Reshaping a minibinder against MraZ

The target was the transcriptional regulator MraZ from Ideonella livida.

Target sequence: MSIDEKGRVAVPARYRASLKEAGVADLVITKHPEGCLMIFPLPNWLPFRERIQALPAEAQGWKRMFLGFASEVSLDSAARVMVDAPLRLHAALDKGGEALLLGVGSHLELWQPVRYEAKEQALLSQPMPESIRQFSY

Starting binder sequence: MRRTRAEREDDREFLRFLRREDRRTRDAEIKRALKIMRLNRAFTPPPARRALFRSHRRELRELVRRARRRR

Predicted structure:
Amino acid sequence: MSIDEKGRVAVPARYRASLKEAGVADLVITKHPEGCLMIFPLPNWLPFRERIQALPAEAQGWKRMFLGFASEVSLDSAARVMVDAPLRLHAALDKGGEALLLGVGSHLELWQPVRYEAKEQALLSQPMPESIRQFSY
Amino acid sequence: MRRTRAEREDDREFLRFLRREDRRTRDAEIKRALKIMRLNRAFTPPPARRALFRSHRRELRELVRRARRRR
């Protein structure tokens, strides 16, 4: 999929249908520390925001990143959302082009594809965490 | 990627569960949780939905127990 130079991203039909069925019109986009963006349906954003707000004072920099850059958006008539310039810069999507959209449970992740590939390669080169080794399929 | 037959069957059971539980409750907290669970299903890749469903069933049982204690 792609993001245009003005920051518009089309939400794929399968996600759009689920948002409509749940009566959800609004999404929230914010930064992820790994250099991608998180896109939450508003109902899913609220519990996440509460957890972030409950973090202790030493996490203030992280709170500022998650909360201060949060952008509430709605789907336009062409089922696109606008990703503002600071968010696009964070995710290396500021020049438009190819983008990767992943469903990861409570939200979507929006990645620059080359950056995602690099992160995945780095992950695969590391020892598997204990919780993953014990995960039951 | 396309769902397997087993994944389609699991997904149908998950959706039936959500519809049934939504009809059975008037508790506002449970209604909100079911909306979130429906969205979580949609944003979870099909191979992971069976585990999600088991987790959400446990979570709902806990919410129902809490709602009964509030009475």
């Amino acid at each position: 999929m792609s993001i245009d130079e003005k920051g518009r991203v089309a939400v794929p039909a399968r996600y759009r249908a689920s948002l409509k069925e749940a009566g959800v019109a609004d999404l929230v986009i914010t930064k992820h520390p790994e250099g991608c963006l998180m896109i939450f349906p508003l109902p899913n954003w609220l519990p996440f925001r509460e957890r972030i707000q409950a973090l202790p004072a030493e996490a203030q920099g992280w709170k500022r990143m998650f909360l201060g850059f949060a952008s509430e958006v709605s789907l336009d008539s062409a089922a696109r959302v606008m990703v503002d310039a600071p968010l696009r810069l964070h995710a290396a999507l500021d020049k438009g082009g190819e983008a990767l959209l992943l469903g990861v449970g409570s939200h979507l992740e929006l990645w620059q594809p080359v950056r995602y590939e690099a992160k995945e390669q780095a992950l695969l080169s590391q020892p598997m965490p204990e919780s993953i080794r014990q995960f039951s399929y | 990627m396309r769902r397997t037959r087993a994944e389609r069957e699991d997904d149908r059971e998950f959706l039936r569960f959500l519809r049934r539980e939504d009809r059975r409750t008037r508790d506002a907290e449970i209604k909100r949780a079911l909306k979130i669970m429906r969205l979580n299903r949609a944003f979870t890749p099909p191979p992971a939905r069976r585990a999600l469903f088991r987790s959400h069933r446990r979570e709902l049982r806990e919410l129902v127990r809490r709602a009964r204690r509030r009475r």

All structures and binding effects here were computed rather than measured, and they may be mistaken.

The first variant combined the binder swaps p.Ile36Tyr, p.Leu39Asn and p.Phe43Gly, and ranked far worse than the starting design. From the binder's second helix, Ile36 had rested on target Pro43, and Leu39 on target Leu19, Ala22, Pro41, Pro43 and Asn44. Binder Phe43 had nestled against target Tyr15, Pro41, Gly105, His107 and Leu108, its backbone hydrogen-bonded to that of target Val104 and Gly105. The variant could not be placed reliably, plausibly because so much nonpolar contact was removed.

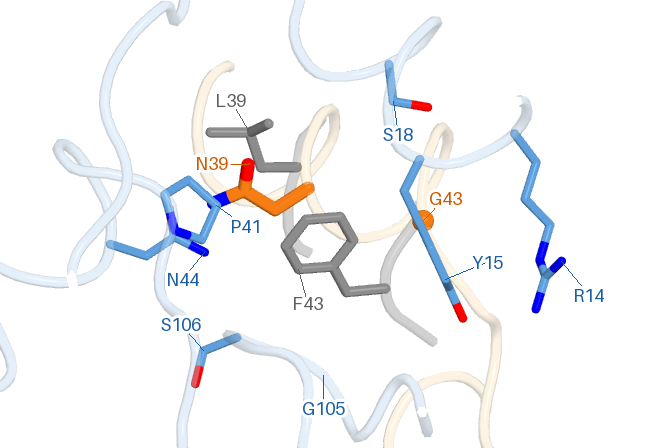
Binder p.Phe43Gly and p.Leu39Asn overlaid on the earlier pose, with old side chains gray, new ones orange, and target residues including Tyr15, Pro41 and Asn44 blue. Dashes in these pictures mark polar contacts in a single prediction; a bond that most other predictions lack is treated as absent in the text.

Together, p.Ala42Ile, p.Phe43Asn and p.Thr44Gln were computed to be strongly unfavorable. Binder Ala42 had only grazed target Tyr15 and Ser18, and Thr44, in the following loop, had brushed target Gly105. No dependable complex emerged. Trading the phenyl ring for a small amide was a likely cause, though it was not tested alone.

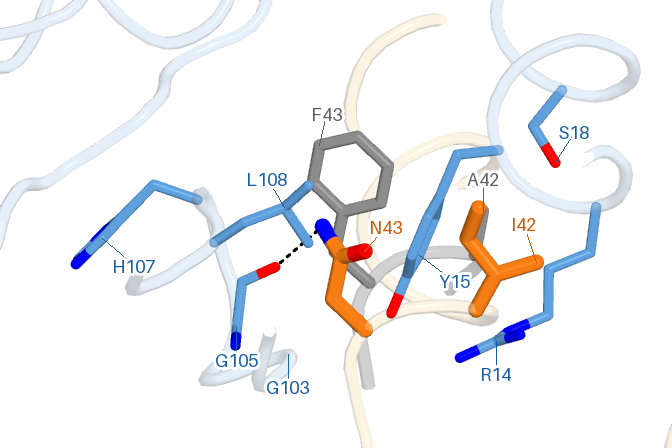
Binder p.Phe43Asn and p.Ala42Ile beside target Tyr15, Ser18 and His107.

With p.Ile36Asn alone, the binder was predicted to bind much more weakly, and its position became uncertain. Isoleucine had covered target Pro43, whose ring offers a hydrocarbon surface that a polar amide probably complemented poorly.

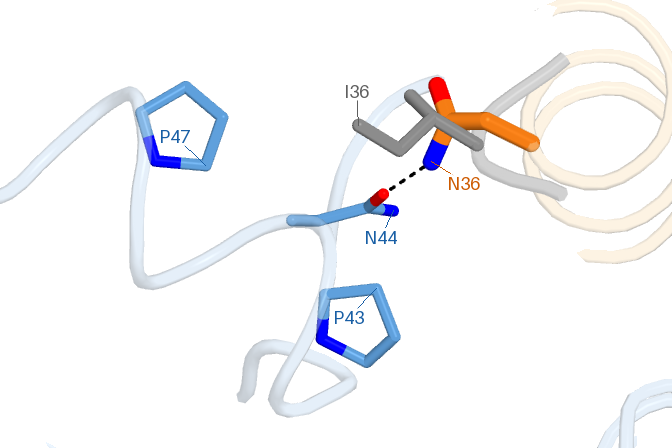
Binder p.Ile36Asn near target Pro43, Asn44 and Pro47.

The variant carrying p.Leu39Ser, p.Ala42Glu and p.Phe43Tyr ranked far worse. Each swap brought a polar group to the binder face that had met target Tyr15, Leu19 and Pro41. Burying such groups without partners is costly, which may explain why no convincing arrangement appeared even with an aromatic ring retained.

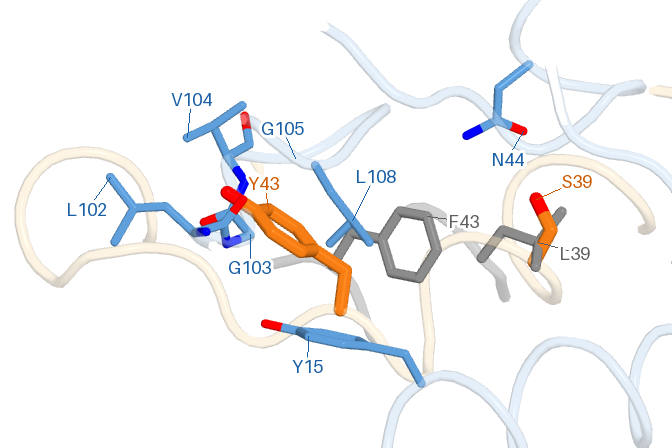
Binder p.Phe43Tyr and p.Leu39Ser on the earlier pose, with target Tyr15, Asn44 and Leu108.

Next came p.Ile36Val, p.Phe43Asp and p.Thr44Val, a set computed to be highly unfavorable. Valine shortened the side chain over target Pro43, while aspartate put a charge where the ring had met target Pro41 and Leu108. The charge looked the harsher change, but the new contacts could not be established.

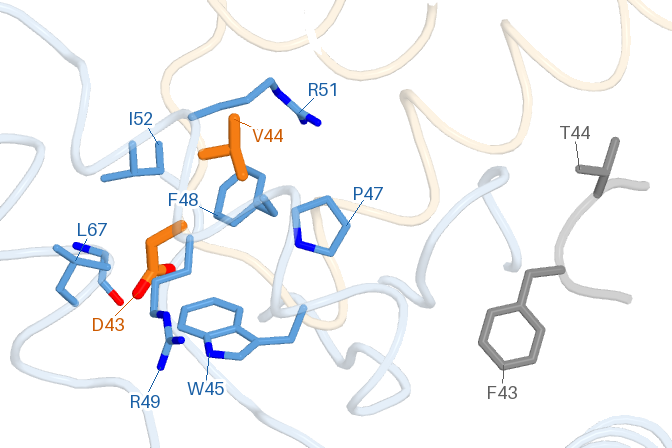
Binder p.Phe43Asp and p.Thr44Val on the earlier pose, with target Trp45, Phe48 and Arg51.

The single swap p.Leu39Tyr ranked far worse. Leucine had fitted among target Leu19, Ala22 and Pro41, whereas tyrosine gave no trustworthy fit. Its long, rigid ring may have been too much for that space.

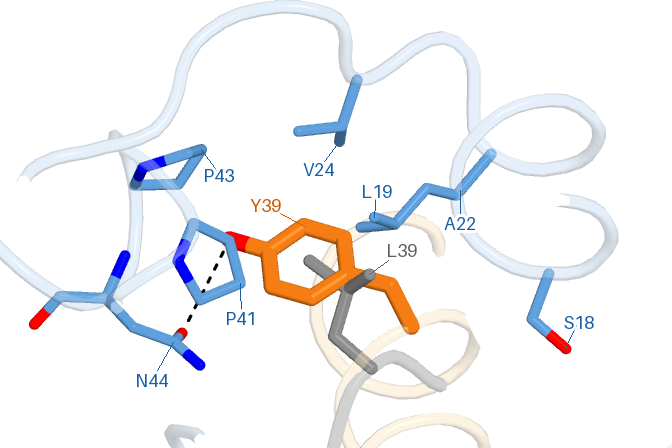
Binder p.Leu39Tyr among target Leu19, Ala22, Val24 and Pro41.

A variant with p.Glu13Arg, p.Ala42Val and p.Val64Ala was predicted to bind more weakly. Binder Glu13 and Val64, in the first and third helices, had made no lasting target contact, and Ala42 had made little. Those contacts did not explain why the binder's placement became unreliable.

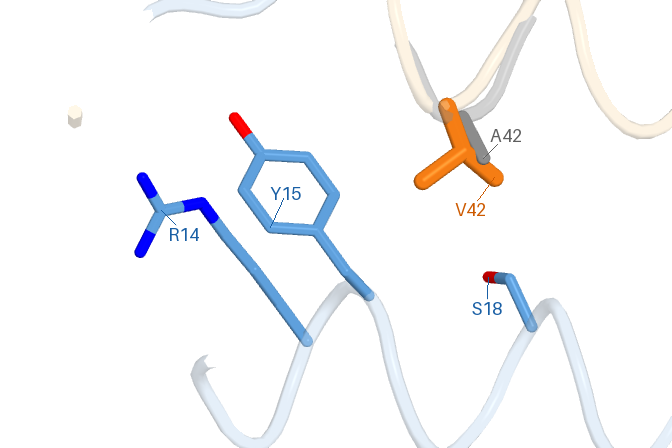
Binder p.Ala42Val beside target Arg14, Tyr15 and Ser18.

Combining p.Ile36Phe, p.Asn40Leu and p.Phe43Met was computed to be very unfavorable. Binder Asn40 had hydrogen-bonded to target Asn44, which a leucine side chain cannot do. All the replacements were hydrophobic, yet the complex was poorly defined, suggesting that greasiness could not substitute for shape and polar pairing.

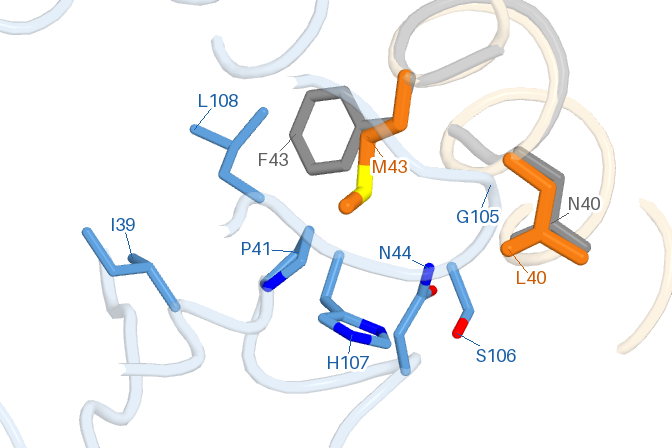
Binder p.Phe43Met and p.Asn40Leu on the earlier pose, with target Pro41, Asn44 and His107.

Much weaker binding was predicted for p.Leu39Phe. Leucine's contacts around target Ala22 and Pro41 again gave way to an uncertain placement. Since phenylalanine lacks tyrosine's hydroxyl, the bulky, flat ring was probably the shared problem.

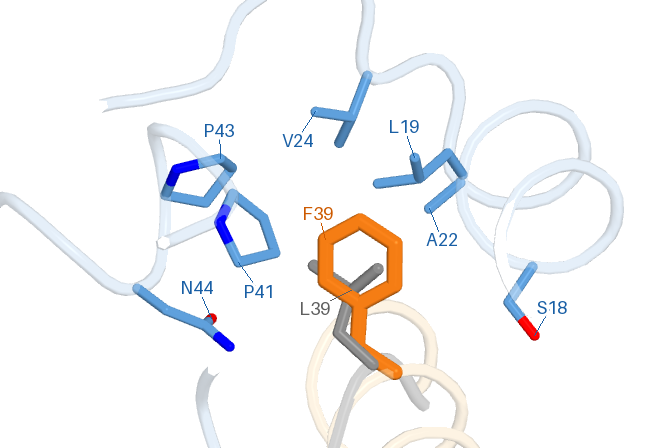
Binder p.Leu39Phe among target Leu19, Ala22 and Pro41.

The swaps p.Ala42Leu, p.Phe43Glu and p.Pro45Tyr together ranked far worse. Binder Pro45, in the loop, had merely skimmed target Gly103, though its rigidity may have mattered. With no credible complex to inspect, a carboxylate facing target Pro41 and Leu108 was only the leading suspect.

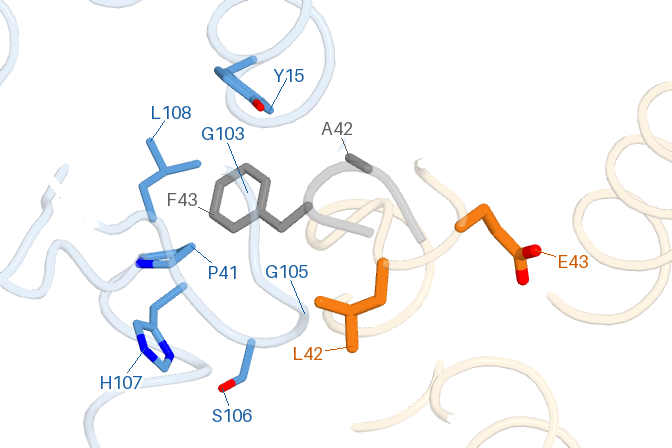
Binder p.Phe43Glu and p.Ala42Leu on the earlier pose, with target Tyr15, Pro41 and Leu108.

With p.Glu9Asp, p.Leu34Ala and p.Asn40Met, the binder was predicted to bind far more weakly and found no clear position. Of these binder residues, only Asn40 had steadily touched the target. Losing its bond to target Asn44 could have been responsible, as could an effect of trimming Leu34 on the binder's own fold.

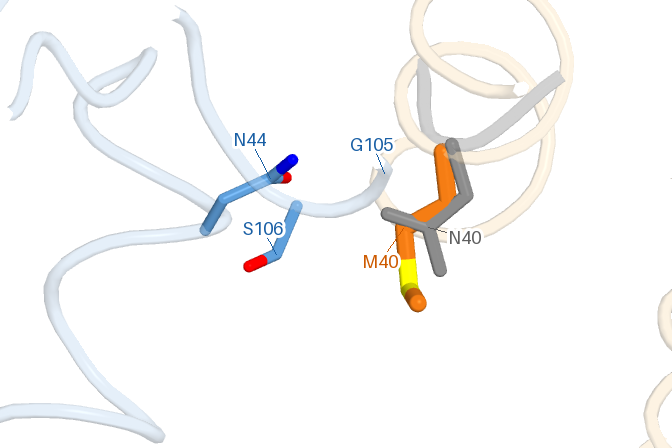
Binder p.Asn40Met near target Asn44, Gly105 and Ser106.

The combination of p.Lys35Phe, p.Asn40Gln and p.Phe43Asn was computed to be strongly unfavorable. Binder Lys35 had lain against target Ala22 and Pro43. The variant replaced it, lengthened the amide facing target Asn44 and removed the ring at binder position 43, so its uncertain placement had several possible causes.

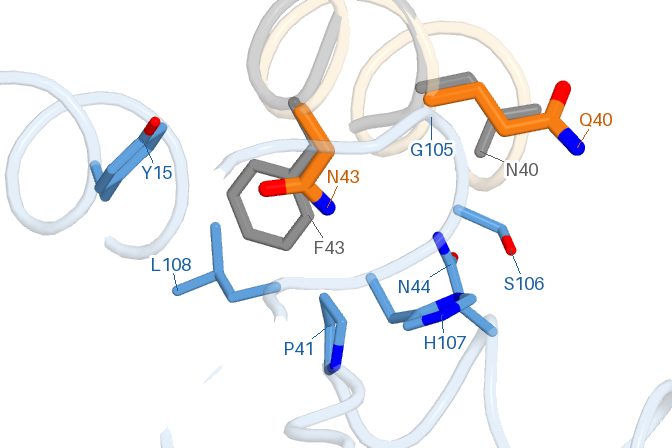
Binder p.Phe43Asn and p.Asn40Gln on the earlier pose, with target Tyr15, Asn44 and Gly105.

The swap p.Ile30Leu ranked better and replaced the starting design as the incumbent, the best design so far. Neither side chain at this second-helix position held a contact with the target, so the interface offered no explanation. Leucine generally suits helices better than isoleucine and may have steadied this one.

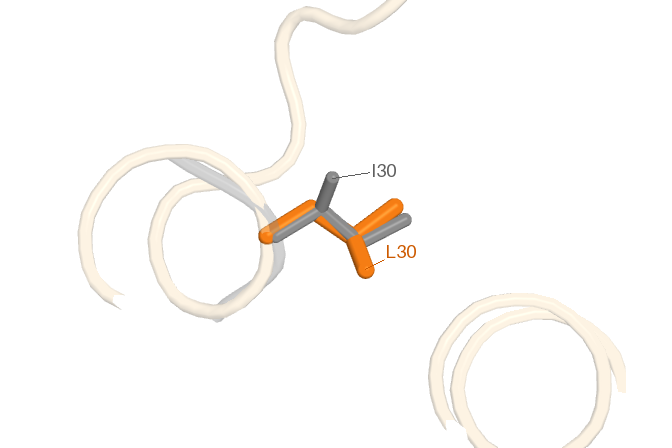
Binder p.Ile30Leu, with no target residue near enough to draw.

Adding p.Arg19Leu, p.Glu21Ala and p.Lys35Gln to that incumbent was computed to be favorable, and all were kept. Binder Gln35 still leaned on target Pro43, as lysine had, and now hydrogen-bonded to the backbone of target Ala22. In the first helix, binder Leu19 came into faint contact with target Glu21, while binder Ala21 stayed clear of the interface. The new bond may have helped, but its share was not isolated.

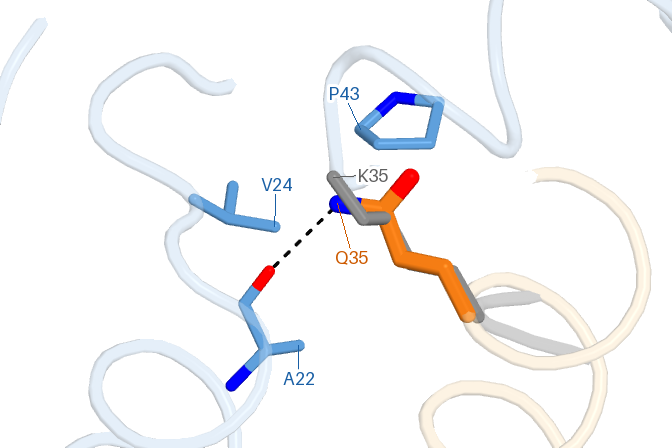
Binder p.Lys35Gln beside target Ala22, Val24 and Pro43.

Against this incumbent, p.Leu39Ile, p.Ser55Arg and p.Ala67Ile ranked far worse. Binder Leu39 had by then also reached target Val24, whereas Ser55 and Ala67, in the binder's third helix, had no persistent target contact. The variant could not be positioned with confidence, leaving open whether the interface swap or the other two did the damage.

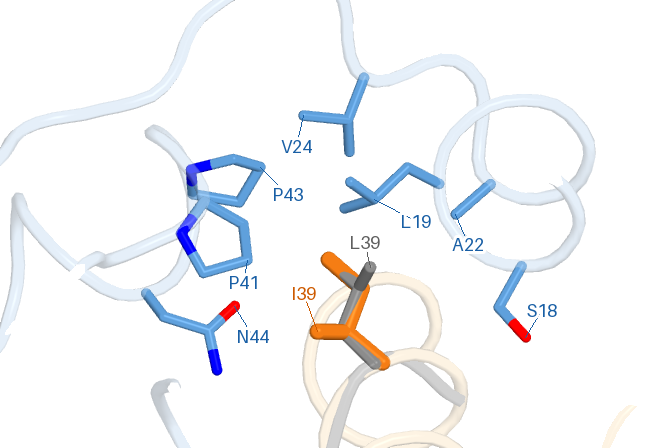
Binder p.Leu39Ile among target Leu19, Ala22, Val24 and Pro41.

The variant with p.Leu15His, p.Arg38Ile and p.Leu39Ile was predicted to bind much more tightly and became the incumbent. Binder His15 hydrogen-bonded to target Glu21, where leucine had made no steady contact. Binder Ile38 gave up arginine's salt bridge to that glutamate and settled against target Ser18 and Ala22. Binder Ile39 kept target Leu19, Ala22, Val24 and Pro41 but let go of Pro43 and Asn44.

Nearby, binder Leu19 now pressed against target Glu21, and binder Gln35 rested on target Ala22, losing both its hydrogen bond and its contact with target Pro43. Broader coverage of this target helix plausibly drove the gain. Because p.Leu39Ile had also appeared in the preceding variant, its companions evidently made the difference between the two.

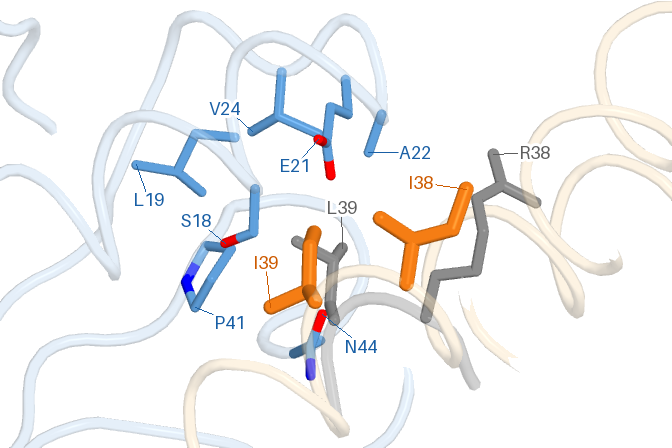
Binder p.Leu39Ile and p.Arg38Ile with target Ser18, Glu21, Ala22 and Pro41.

Introducing p.Leu19Arg, p.Ala42Asp and p.Phe43Met was computed to be highly unfavorable. It removed the leucine lying on target Glu21, added a charge near target Arg14, Tyr15 and Ser18, and exchanged the phenyl ring for a flexible chain. No reliable complex resulted, possibly because methionine could not reproduce the ring's broad face, although the other swaps may have contributed.

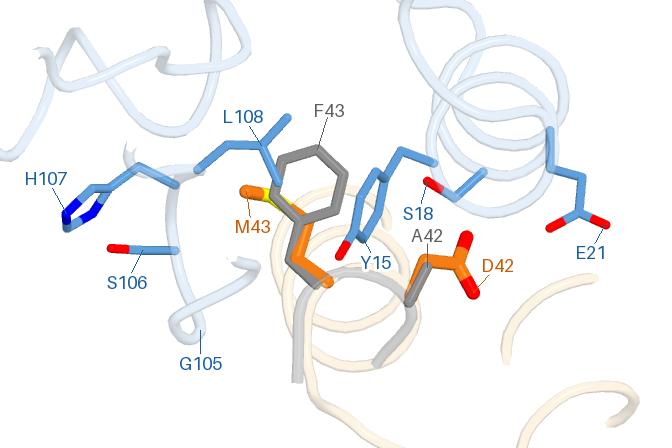
Binder p.Phe43Met and p.Ala42Asp on the earlier pose, with target Tyr15, Ser18 and His107.

On its own, p.Asn40Ser ranked worse than the incumbent. Serine still hydrogen-bonded to target Asn44, so no lost contact accounted for the drop. Asparagine's longer amide perhaps offered better geometry.

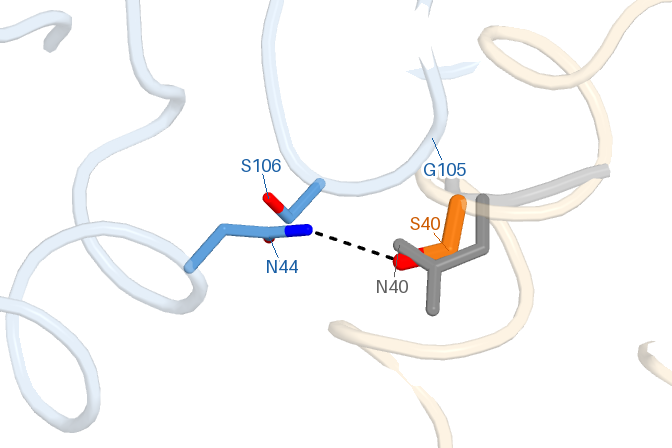
Binder p.Asn40Ser near target Asn44, Gly105 and Ser106.

The p.Phe43His variant was predicted to bind far more weakly. Phenylalanine had sat against target Tyr15, Pro41 and Leu108, but with histidine the binder had no well-defined position. This isolated swap suggested that the site needed a larger, less polar ring than imidazole.

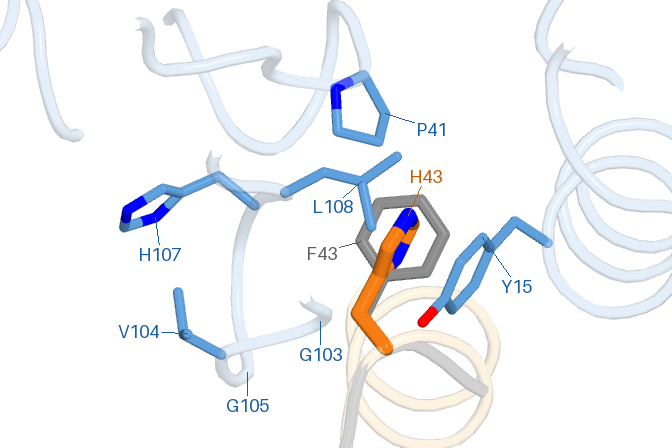
Binder p.Phe43His on the earlier pose, with target Tyr15, Pro41, His107 and Leu108.

The best design overall carried p.Leu15His, p.Arg19Leu, p.Glu21Ala, p.Ile30Leu, p.Lys35Gln, p.Arg38Ile and p.Leu39Ile. It ranked far better than the start, and its interface was predicted with confidence.

Final binder sequence: MRRTRAEREDDREFHRFLLRADRRTRDAELKRALQIMIINRAFTPPPARRALFRSHRRELRELVRRARRRR

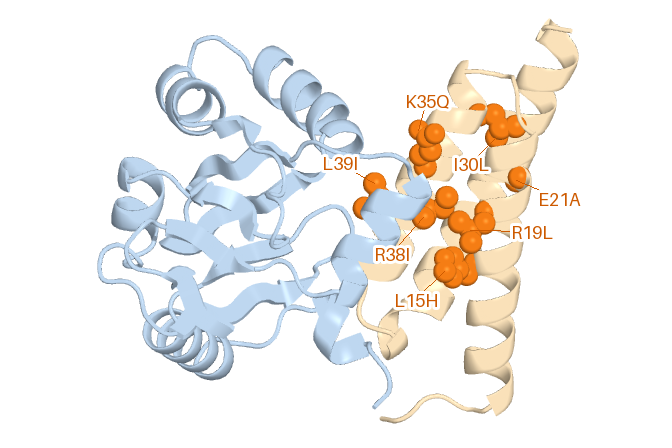
The final complex, with the target pale blue, the binder pale orange and side chains that differ from the start as orange spheres.

The predictions favored a largely nonpolar face on the binder's second helix. Binder Phe43 lay against target Tyr15, Pro41, His107 and Leu108, with backbone hydrogen bonds to target Val104 and Gly105. Binder Ile36 covered target Pro43, and a branched aliphatic residue at binder position 39 met target Leu19, Ala22, Val24 and Pro41. Opposite target Asn44, asparagine was preferred at binder position 40. Binder His15 and Leu19 against target Glu21, and binder Gln35 and Ile38 against target Ala22, were favored within combinations, as was binder Ile39, while binder Leu30 helped without steady target contact.

The clearest things to avoid, on these predictions, were a large aromatic ring at binder position 39, a polar amide at 36, shortening to serine at 40, and replacing binder Phe43, since every variant that lost it ranked far worse.